Biochemist: The target is a winged helix-turn-helix transcriptional regulator from Phenylobacterium conjunctum: MVITMDEQEISLSSTAAFLCASLAEGSRVLGVDPVSTLIILSAMQETDARPRSASALSRQLGLARETARRRVQDLRKAGFLAPPSSDEDGLELIERAEIAALSVMLADLAIQHARTFDGGRPVVDGPAQDTSF

The starting antibody Fv, numbered sequentially along its heavy (H:) and light (L:) chains, is: VH: DVQLQESGPSLVKPSQTLSLTCSVTGDSVTNDWWSWIRKFPGNRLEYMGYVTKKGKTVYNPSLKSRISITRDTSKNQYYLDLNSVTTEDTATYYCANLLRFYWGQGTLVTVSA VL: DIVLTQSPATLSVTPGNSVSLSCRASQSVKAIFHWYQQKSHESPRLLIKYADTLASGIPSRFSGSGSGTDFTLSINSVETEDFGMYFCQQFKSDPLTFGGGTKLEIK

A model of the two together, with the target as the first chain:
């Protein structure tokens, strides 16, 4: 018995839509460009995955080093990122309404994305299968 | 599903402290931002304050010296205390999550001698 | 404080006609701006979130537009259940604020 969806094609299409919506809606809500939105998203990652410097951010996102430094400085000035306590400070988000709103909006988009496929899990043993669609 | 329910007295005397409880089900009070809003006679809504995920409180400056918002994680509740009330504090009080757009049913509190 | 000014204060409409409600912010709230409906004896009900996104379960006759300081709620072909109060709300800056409301009533 084979439980079939075109999981690869559906996953790629829905993932692309999720990424586009996340950047577009994040940029609209925050009032910043998509690169700045990506930097804020990088700072939302778990502590171990979060880039700890503009140089690490540059490598993670494929930005030129000076572009990353300038954008981080701009976001600190705009009050999205905490001031550094040293040159090697991590990218710490300030707890503010705009960031909280973005976090909730992204969670909603991620839930919608998850609903477009079986979360990558096979259908569990069950009565007769509706194979292949 | 997240549900919010206000509880507390419906009548409070002037100069006393108005104390309300919001009971939260379906989410933890430490996972989100939780607020109090009131609606006056005449349909004017006023934001009162919120407590953030990390426990920071932010109050409307118009209420700054009179308002306190606290939470109890073991009961999954958060609270409003409004000191030194007057008849102008008569309103319907709502607990709400304004990030996820959950509202309680509201509770009318009348301040009267 | 960011002041939200709603206009008109009262809007009388015959069911079937379309209306637009205005909310203007005293300074930019970007798109962190929401529309609520509140009927008598009910809690506020979210209609539009983030200026233009229809909330779950809300009929498509409702729509929102604007960003920054000028926002519009549109109701295409008003139905009898649409009468009540409409509030705008910003969550961009503390203190969070609501508009004074627009009463939509039957003509």
């Amino acid at each position: 018995m084979v439980i079939t969806m075109d999981e690869q094609e559906i996953s790629l299409s829905s993932t692309a839509a999720f990424l586009c919506a996340s950047l577009a809606e994040g940029s609209r809500v925050l009032g910043v460009d998509p690169v700045s939105t990506l930097i804020i998203l990088s700072a939302m990652q778990e502590t171990d995955a979060r880039p700890r410097s503009a140089s690490a951010l540059s490598r993670q996102l494929g930005l030129a080093r000076e572009t990353a430094r300038r954008r981080v400085q701009d976001l600190r000035k705009a009050g999205f990122l905490a001031p550094p306590s040293s040159d090697e400070d991590g990218l710490e988000l300030i707890e503010r309404a705009e960031i909280a709103a973005l976090s909730v909006m992204l969670a909603d988009l991620a839930i919608q994305h998850a609903r477009t496929f079986d979360g990558g899990r096979p259908v569990v043993d069950g009565p007769a299968q509706d194979t292949s669609f | 599903d997240v549900q919010l329910q206000e509880s507390g007295p419906s009548l409070v005397k002037p100069s006393q402290t108005l104390s309300l409880t919001c009971s939260v089900t379906g989410d933890s009070v430490t996972n989100d931002w939780w607020s109090w809003i009131r609606k006056f006679p005449g349909n004017r809504l006023e934001y009162m304050g919120y407590v953030t995920k990390k426990g920071k409180t932010v109050y409307n400056p118009s209420l700054k010296s009179r308002i306190s918002i606290t939470r109890d994680t073991s009961k999954n509740q958060y609270y409003l205390d409004l000191n030194s009330v007057t008849t102008e504090d008569t309103a319907t009080y709502y607990c709400a999550n304004l990030l996820r757009f959950y509202w309680g049913q509201g509770t009318l509190v009348t301040v009267s001698a | 404080d960011i002041v939200l000014t709603q206009s008109p204060a009262t809007l009388s409409v015959t069911p079937g006609n379309s209306v637009s409600l205005s909310c203007r912010a005293s300074q930019s709230v970007k798109a962190i701006f929401h529309w609520y409906q509140q009927k008598s004896h009910e809690s506020p009900r979210l209609l539009i979130k983030y200026a233009d996104t229809l909330a779950s379960g809300i009929p498509s006759r409702f729509s929102g537009s604007g960003s920054g300081t000028d926002f519009t709620l549109s109701i295409n072909s008003v139905e009898t259940e649409d009468f009540g109060m409409y509030f705008c709300q910003q969550f961009k800056s503390d203190p969070l604020t609501f508009g004074g409301g627009t009463k939509l009533e039957i003509k």

Structural biologist: Every structure and every gain, loss or tie here is computed rather than measured.

Biochemist: Take H:Val58 to Tyr, L:Lys30 to Tyr, L:Ala31 to Gly and L:Asp94 to Asn. L:Lys30 hydrogen-bonds to the backbone of the target's Leu30, L:Ala31 grazes its Arg28 and Val29, and the others make no lasting contact. What happens?

Structural biologist: Predicted binding is unchanged, so the start remains the running best. L:Tyr30 trades the hydrogen bond for packing on Gly31, while L:Gly31 forms a backbone hydrogen bond with Arg28. Gains and losses may cancel.

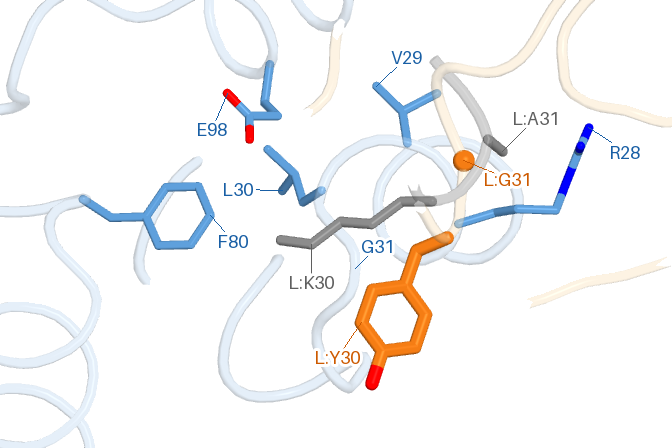
L:Lys30 to Tyr and L:Ala31 to Gly near Arg28 through Gly31, with old side chains gray, new ones orange and target residues blue. These views use one predicted model apiece and draw its polar contacts as dashes; the text follows the consensus of the predictions, so the two can differ.

Biochemist: And H:Thr52 to Leu? This CDR-H2 threonine packs against and hydrogen-bonds to the target's Glu95.

Structural biologist: The variant ranks worse. Leucine still packs but has no hydroxyl to offer the carboxylate. Although H:Trp33 gains a bond to Glu95, a small polar residue probably fits better here.

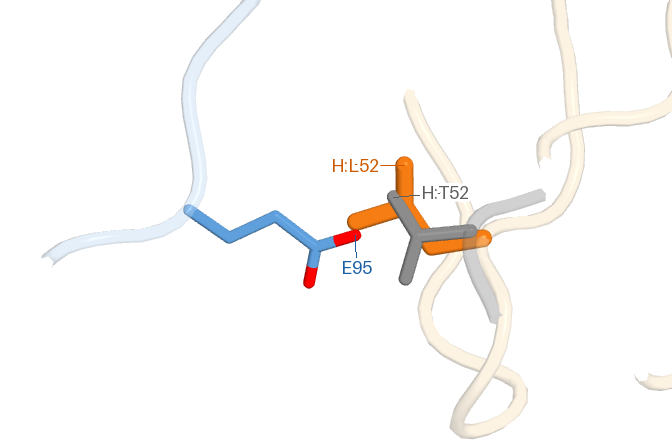
H:Thr52 to Leu beside Glu95.

Biochemist: What about L:Lys30 to His, at the CDR-L1 position bonded to Leu30's backbone?

Structural biologist: It outperforms the start in silico and becomes the running best. Histidine keeps the bond and lays its ring against Leu30 and Gly31, which likely explains the gain.

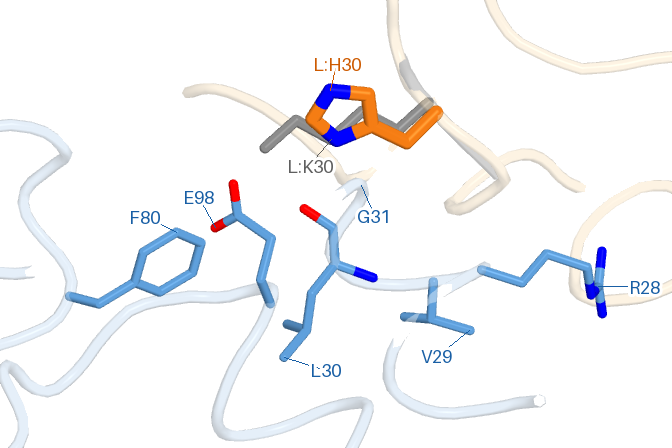
L:Lys30 to His near Leu30 and Gly31.

Biochemist: Consider L:His30 to Pro, L:Tyr50 to His, L:Phe91 to His and L:Lys92 to Ser. Besides those histidine contacts, L:Tyr50 bonds to Arg28 through its backbone and packs on Val29, Ala101 and Met105. L:Phe91 touches Ala97, and L:Lys92, near Arg96, salt-bridges Glu98.

Structural biologist: This variant is expected to be a weaker binder. Proline only brushes Gly31, L:His50 retains just Val29, and serine loses the salt bridge, though L:His91 still meets Ala97. The thinner interface is a plausible cause, but no single substitution can be blamed.

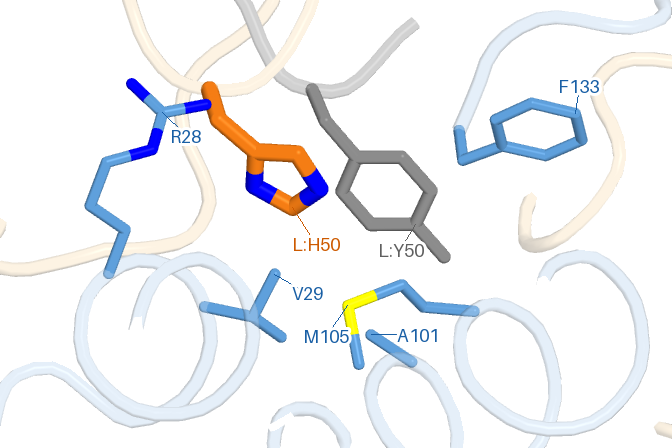
L:Tyr50 to His near Arg28, Val29, Ala101 and Met105.

Biochemist: H:Lys53 only skims Glu95. How does H:Lys53 to Tyr fare?

Structural biologist: Predicted binding is reduced. The ring packs on Glu95, but H:Lys54 loses its backbone hydrogen bond there. Bulk may disturb the loop, and the lysine's charge may have suited the acid.

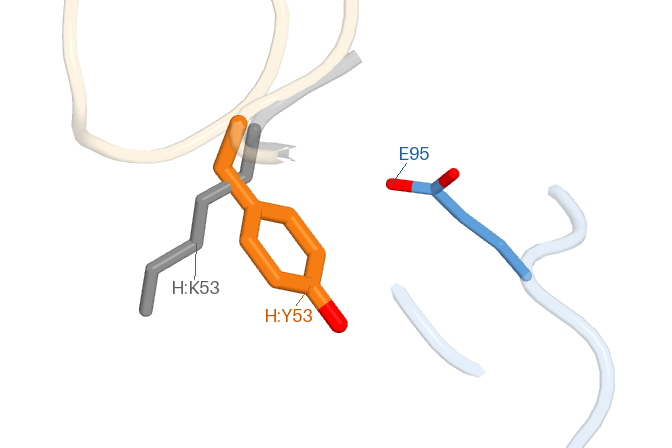
H:Lys53 to Tyr beside Glu95.

Biochemist: Now L:Ile32 to Leu with L:Phe91 to Leu? The isoleucine rests on Val29 and Glu98, the phenylalanine on Ala97.

Structural biologist: The pair is computed to be favorable and joins the running best. L:Leu32 keeps the same partners, L:Leu91 sits loosely by Ala97, Glu98 and Ala101, and L:Ala31 settles onto Val29. Yet the L:His30 hydrogen bond, the L:Lys92 salt bridge and H:Arg100's packing on Val104 disappear, so the contacts don't readily explain the gain.

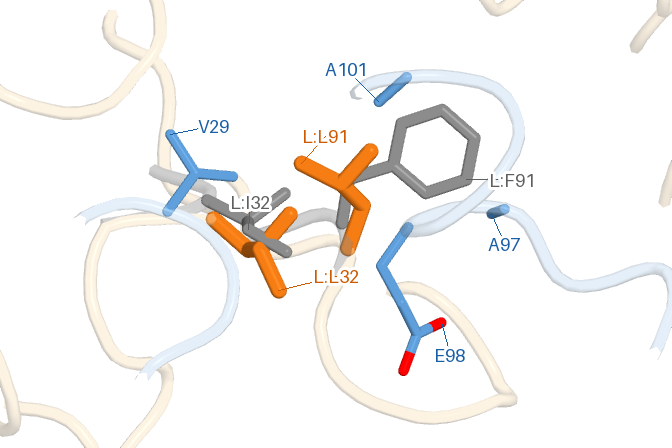
L:Ile32 to Leu and L:Phe91 to Leu near Val29, Ala97, Glu98 and Ala101.

Biochemist: Does H:Asn31 to Ser matter? That CDR-H1 asparagine has no stable target contact.

Structural biologist: It ranks about level and isn't kept. Serine doesn't engage the target either.

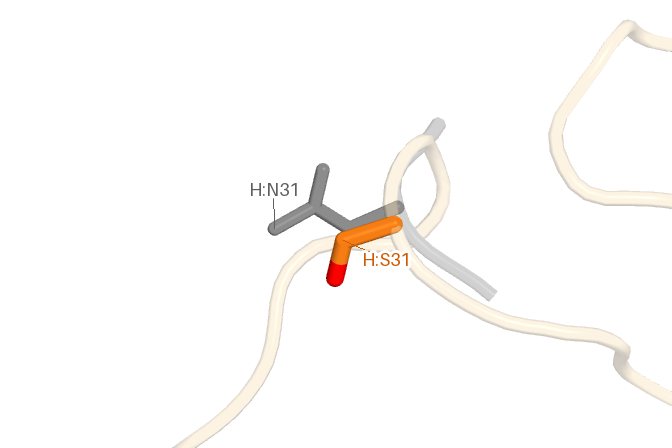
H:Asn31 to Ser, with no target residue close enough to draw.

Biochemist: What of H:Thr52 to Asn with L:Asp52 to Pro? The threonine holds Glu95, and the CDR-L2 aspartate salt-bridges Arg28.

Structural biologist: Together they underperform in silico. Asparagine bonds to Glu95 without packing, H:Lys54 lets go of it, and proline hardly reaches Arg28. These losses apparently outweigh new contacts, including H:Arg100's salt bridge to Asp108.

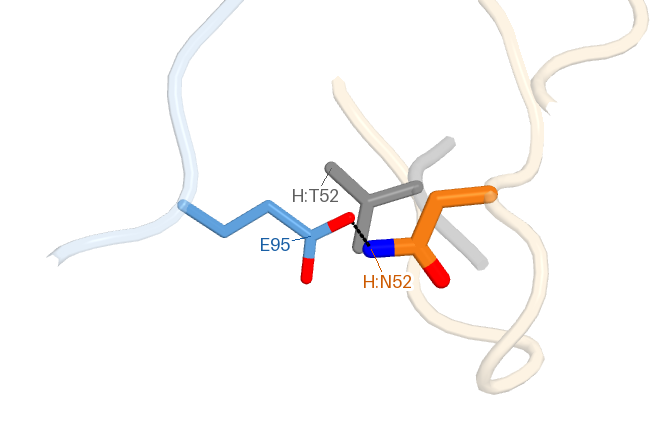
H:Thr52 to Asn beside Glu95.

Biochemist: Suppose we combine H:Lys56 to Glu, L:Ala31 to Lys, L:Lys49 to Arg and L:Leu91 to Val. H:Lys56 bonds to Glu95's backbone, L:Ala31 packs on Arg28 and Val29, framework L:Lys49 salt-bridges Asp108, and L:Leu91 makes only glancing contacts.

Structural biologist: That ranks far worse, and no reliable binding arrangement emerges. Glutamate near Glu95 and lysine near Arg28 could both be repelled, but that is conjecture.

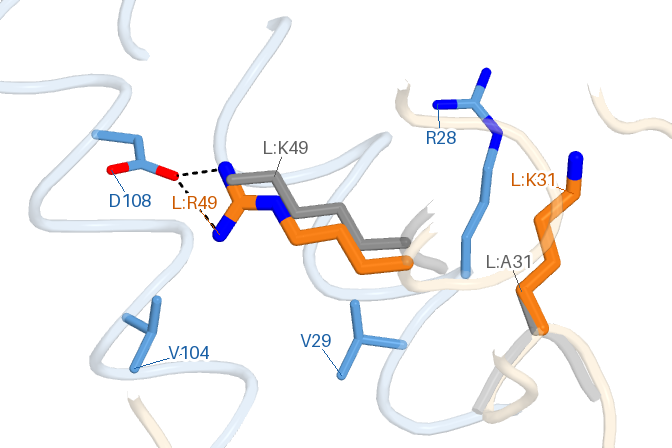
L:Lys49 to Arg and L:Ala31 to Lys, with Arg28, Val29, Val104 and Asp108.

Biochemist: How about H:Lys56 to Asn, L:Asp52 to Asn, L:Pro95 to Arg and L:Leu96 to Phe? The first two engage Glu95's backbone and Arg28, while the CDR-L3 pair has no steady contact.

Structural biologist: This variant is expected to be a stronger binder and becomes the running best. H:Asn56 hydrogen-bonds to Glu95, L:Asn52 to Arg28, and L:Phe96 reaches Ala97, while L:Arg95 stays unengaged. L:Lys92 regains its salt bridge, and H:Arg100 replaces H:Leu99 on Val104. Credit can't be divided, but a neutral partner for Arg28 appears acceptable.

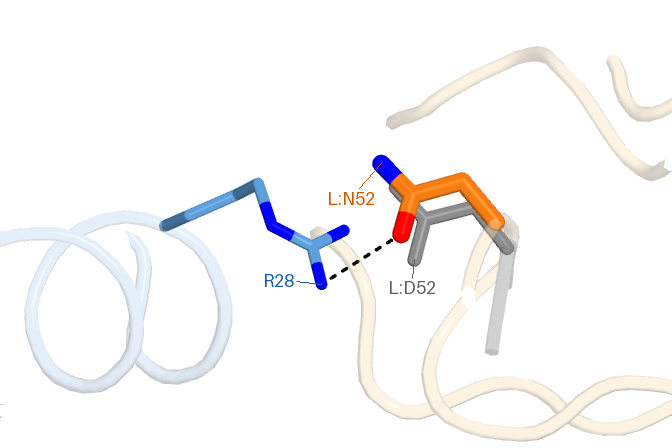
L:Asp52 to Asn beside Arg28.

Biochemist: And L:Tyr50 to Ile? The tyrosine packs on Val29 and Met105 and hydrogen-bonds to Arg28 and the backbone of Ala101.

Structural biologist: The substitution is computed to be unfavorable. Isoleucine keeps Arg28 and Val29 but loses Ala101 and Met105. Tyrosine's reach and hydroxyl are probably needed to span both helices.

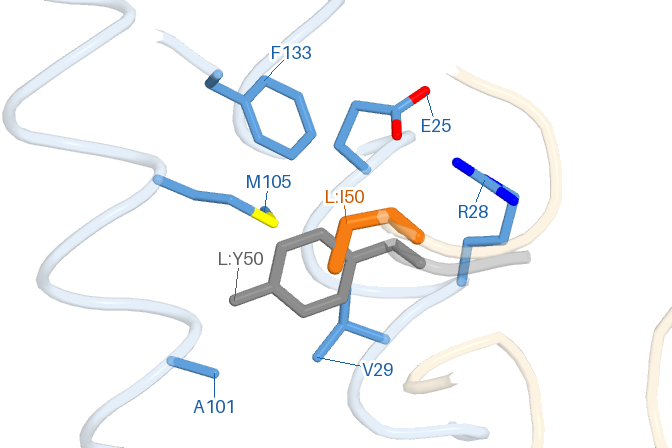
L:Tyr50 to Ile near Arg28, Val29, Ala101 and Met105.

Biochemist: What does H:Val58 to Asn do, where valine has no persistent contact?

Structural biologist: Predicted binding is essentially unchanged, and valine stays. Asparagine finds no partner either, suggesting a tolerant position.

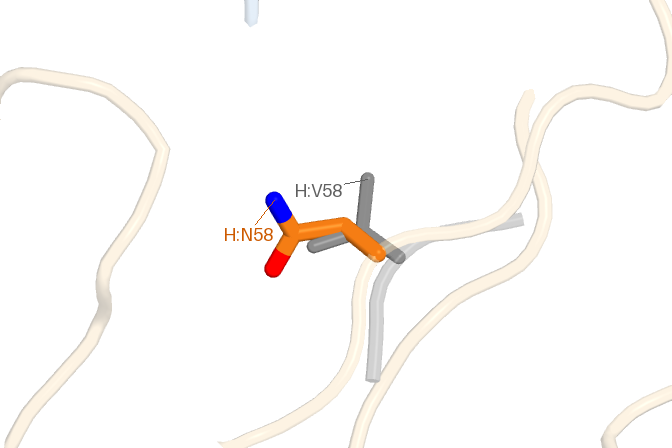
H:Val58 to Asn, with no target residue within drawing range.

Biochemist: L:Ser56 bonds to Gln129's backbone and packs on Asp130. What about L:Ser56 to Gly?

Structural biologist: It ties with the running best in silico and isn't adopted. Glycine loses both contacts, so this stretch of the target's tail probably contributes little.

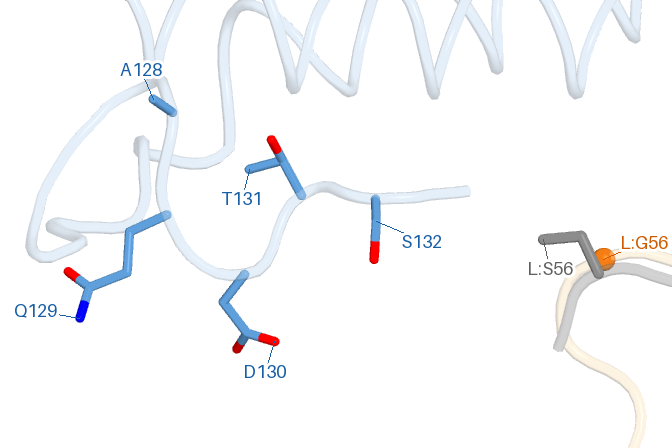
L:Ser56 to Gly near Gln129 and Asp130.

Biochemist: Take H:Arg100 to Ile with L:Ala31 to Thr. The CDR-H3 arginine lies on Val104, the alanine on Arg28 and Val29.

Structural biologist: Predicted binding is reduced. Isoleucine still covers Val104, but threonine only grazes its partners, L:Tyr50 loses Arg28 and Val29, and L:Asn52 loses Arg28. Branching may crowd this spot, though neither substitution is isolated.

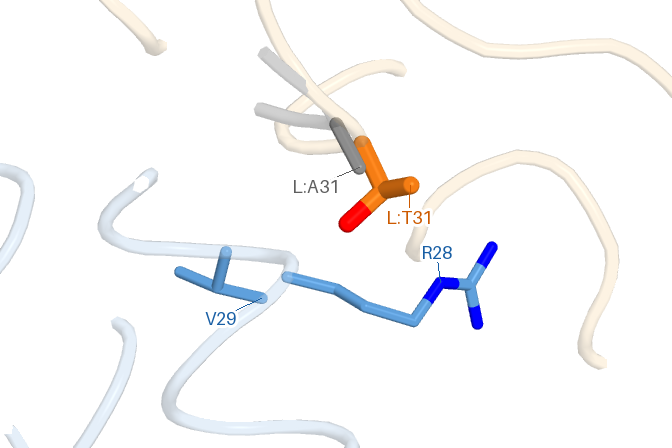
L:Ala31 to Thr beside Arg28 and Val29.

Biochemist: And H:Asn56 to His with L:Ala31 to Asp, at the positions bonding to Glu95 and packing on Arg28 and Val29?

Structural biologist: The variant ranks worse. Histidine keeps the bond and aspartate even salt-bridges Arg28, but it leaves Val29, L:His30 leaves Leu30, and L:Tyr50 loses its Arg28 bond. The new ion pair may not repay the disturbed packing.

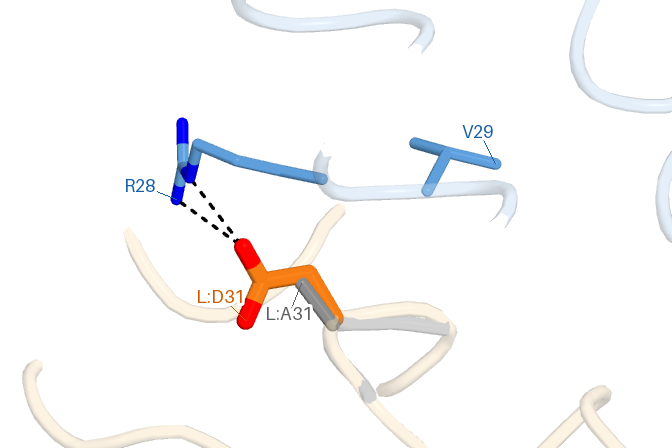
L:Ala31 to Asp beside Arg28 and Val29.

Biochemist: Consider H:Thr52 to His, H:Asn56 to Lys, H:Arg100 to Met and L:Asn52 to Gln. The first two hydrogen-bond to Glu95, the arginine packs on Val104, and L:Asn52 bonds to Arg28.

Structural biologist: It underperforms in silico. Methionine keeps Val104, but glutamine merely packs on Arg28. H:His52 scarcely meets Glu95, and H:Lys56, H:Trp33 and H:Lys54 all lack contact with it. Losing that cluster is the likeliest cause.

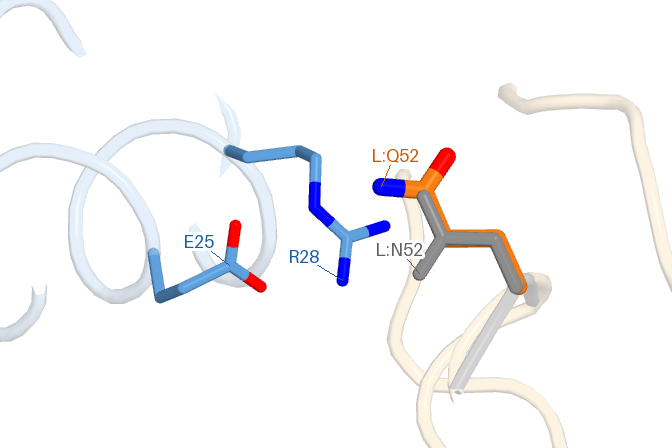
L:Asn52 to Gln near Glu25 and Arg28.

Biochemist: Which design is best overall?

Structural biologist: The one carrying H:Asn56, L:His30, L:Leu32, L:Asn52, L:Leu91, L:Arg95 and L:Phe96. It ranks far better than the start, with a confidently predicted interface: VH: DVQLQESGPSLVKPSQTLSLTCSVTGDSVTNDWWSWIRKFPGNRLEYMGYVTKKGNTVYNPSLKSRISITRDTSKNQYYLDLNSVTTEDTATYYCANLLRFYWGQGTLVTVSA VL: DIVLTQSPATLSVTPGNSVSLSCRASQSVHALFHWYQQKSHESPRLLIKYANTLASGIPSRFSGSGSGTDFTLSINSVETEDFGMYFCQQLKSDRFTFGGGTKLEIK

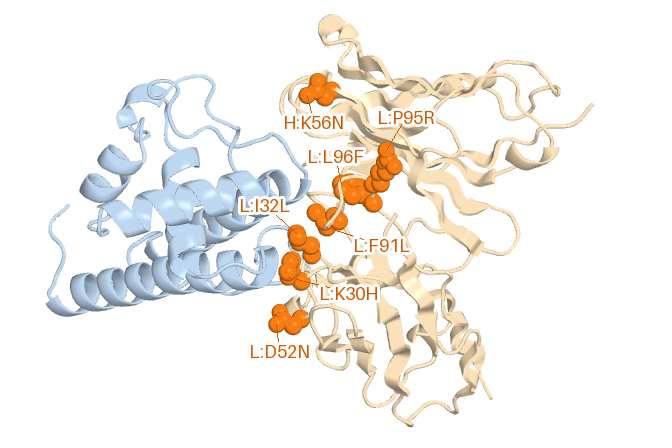
The final complex, target pale blue and binder pale orange, with side chains that differ from the start as orange spheres.

Biochemist: What does this target want from a binder?

Structural biologist: The predictions favor surrounding Glu95 with small hydrogen-bond donors, H:Thr52 and H:Asn56, supported by H:Lys54's backbone and H:Trp33's ring. The helix from Ala97 to Met105 takes mostly nonpolar packing from H:Trp33, H:Leu99, L:Phe96 and the stem of H:Arg100, with L:Lys92 pairing with Glu98. Around Arg28 through Gly31, they favor L:His30's ring, a small L:Ala31, an aliphatic L:Leu32 and a short polar L:Asn52, with L:Tyr50 spanning both helices.

They disfavor bulk at H:52 and H:53 and shortening L:Tyr50. Residues larger than alanine at L:31 also fare poorly, though only seen in combinations. H:31, H:58 and L:56 appear to matter little.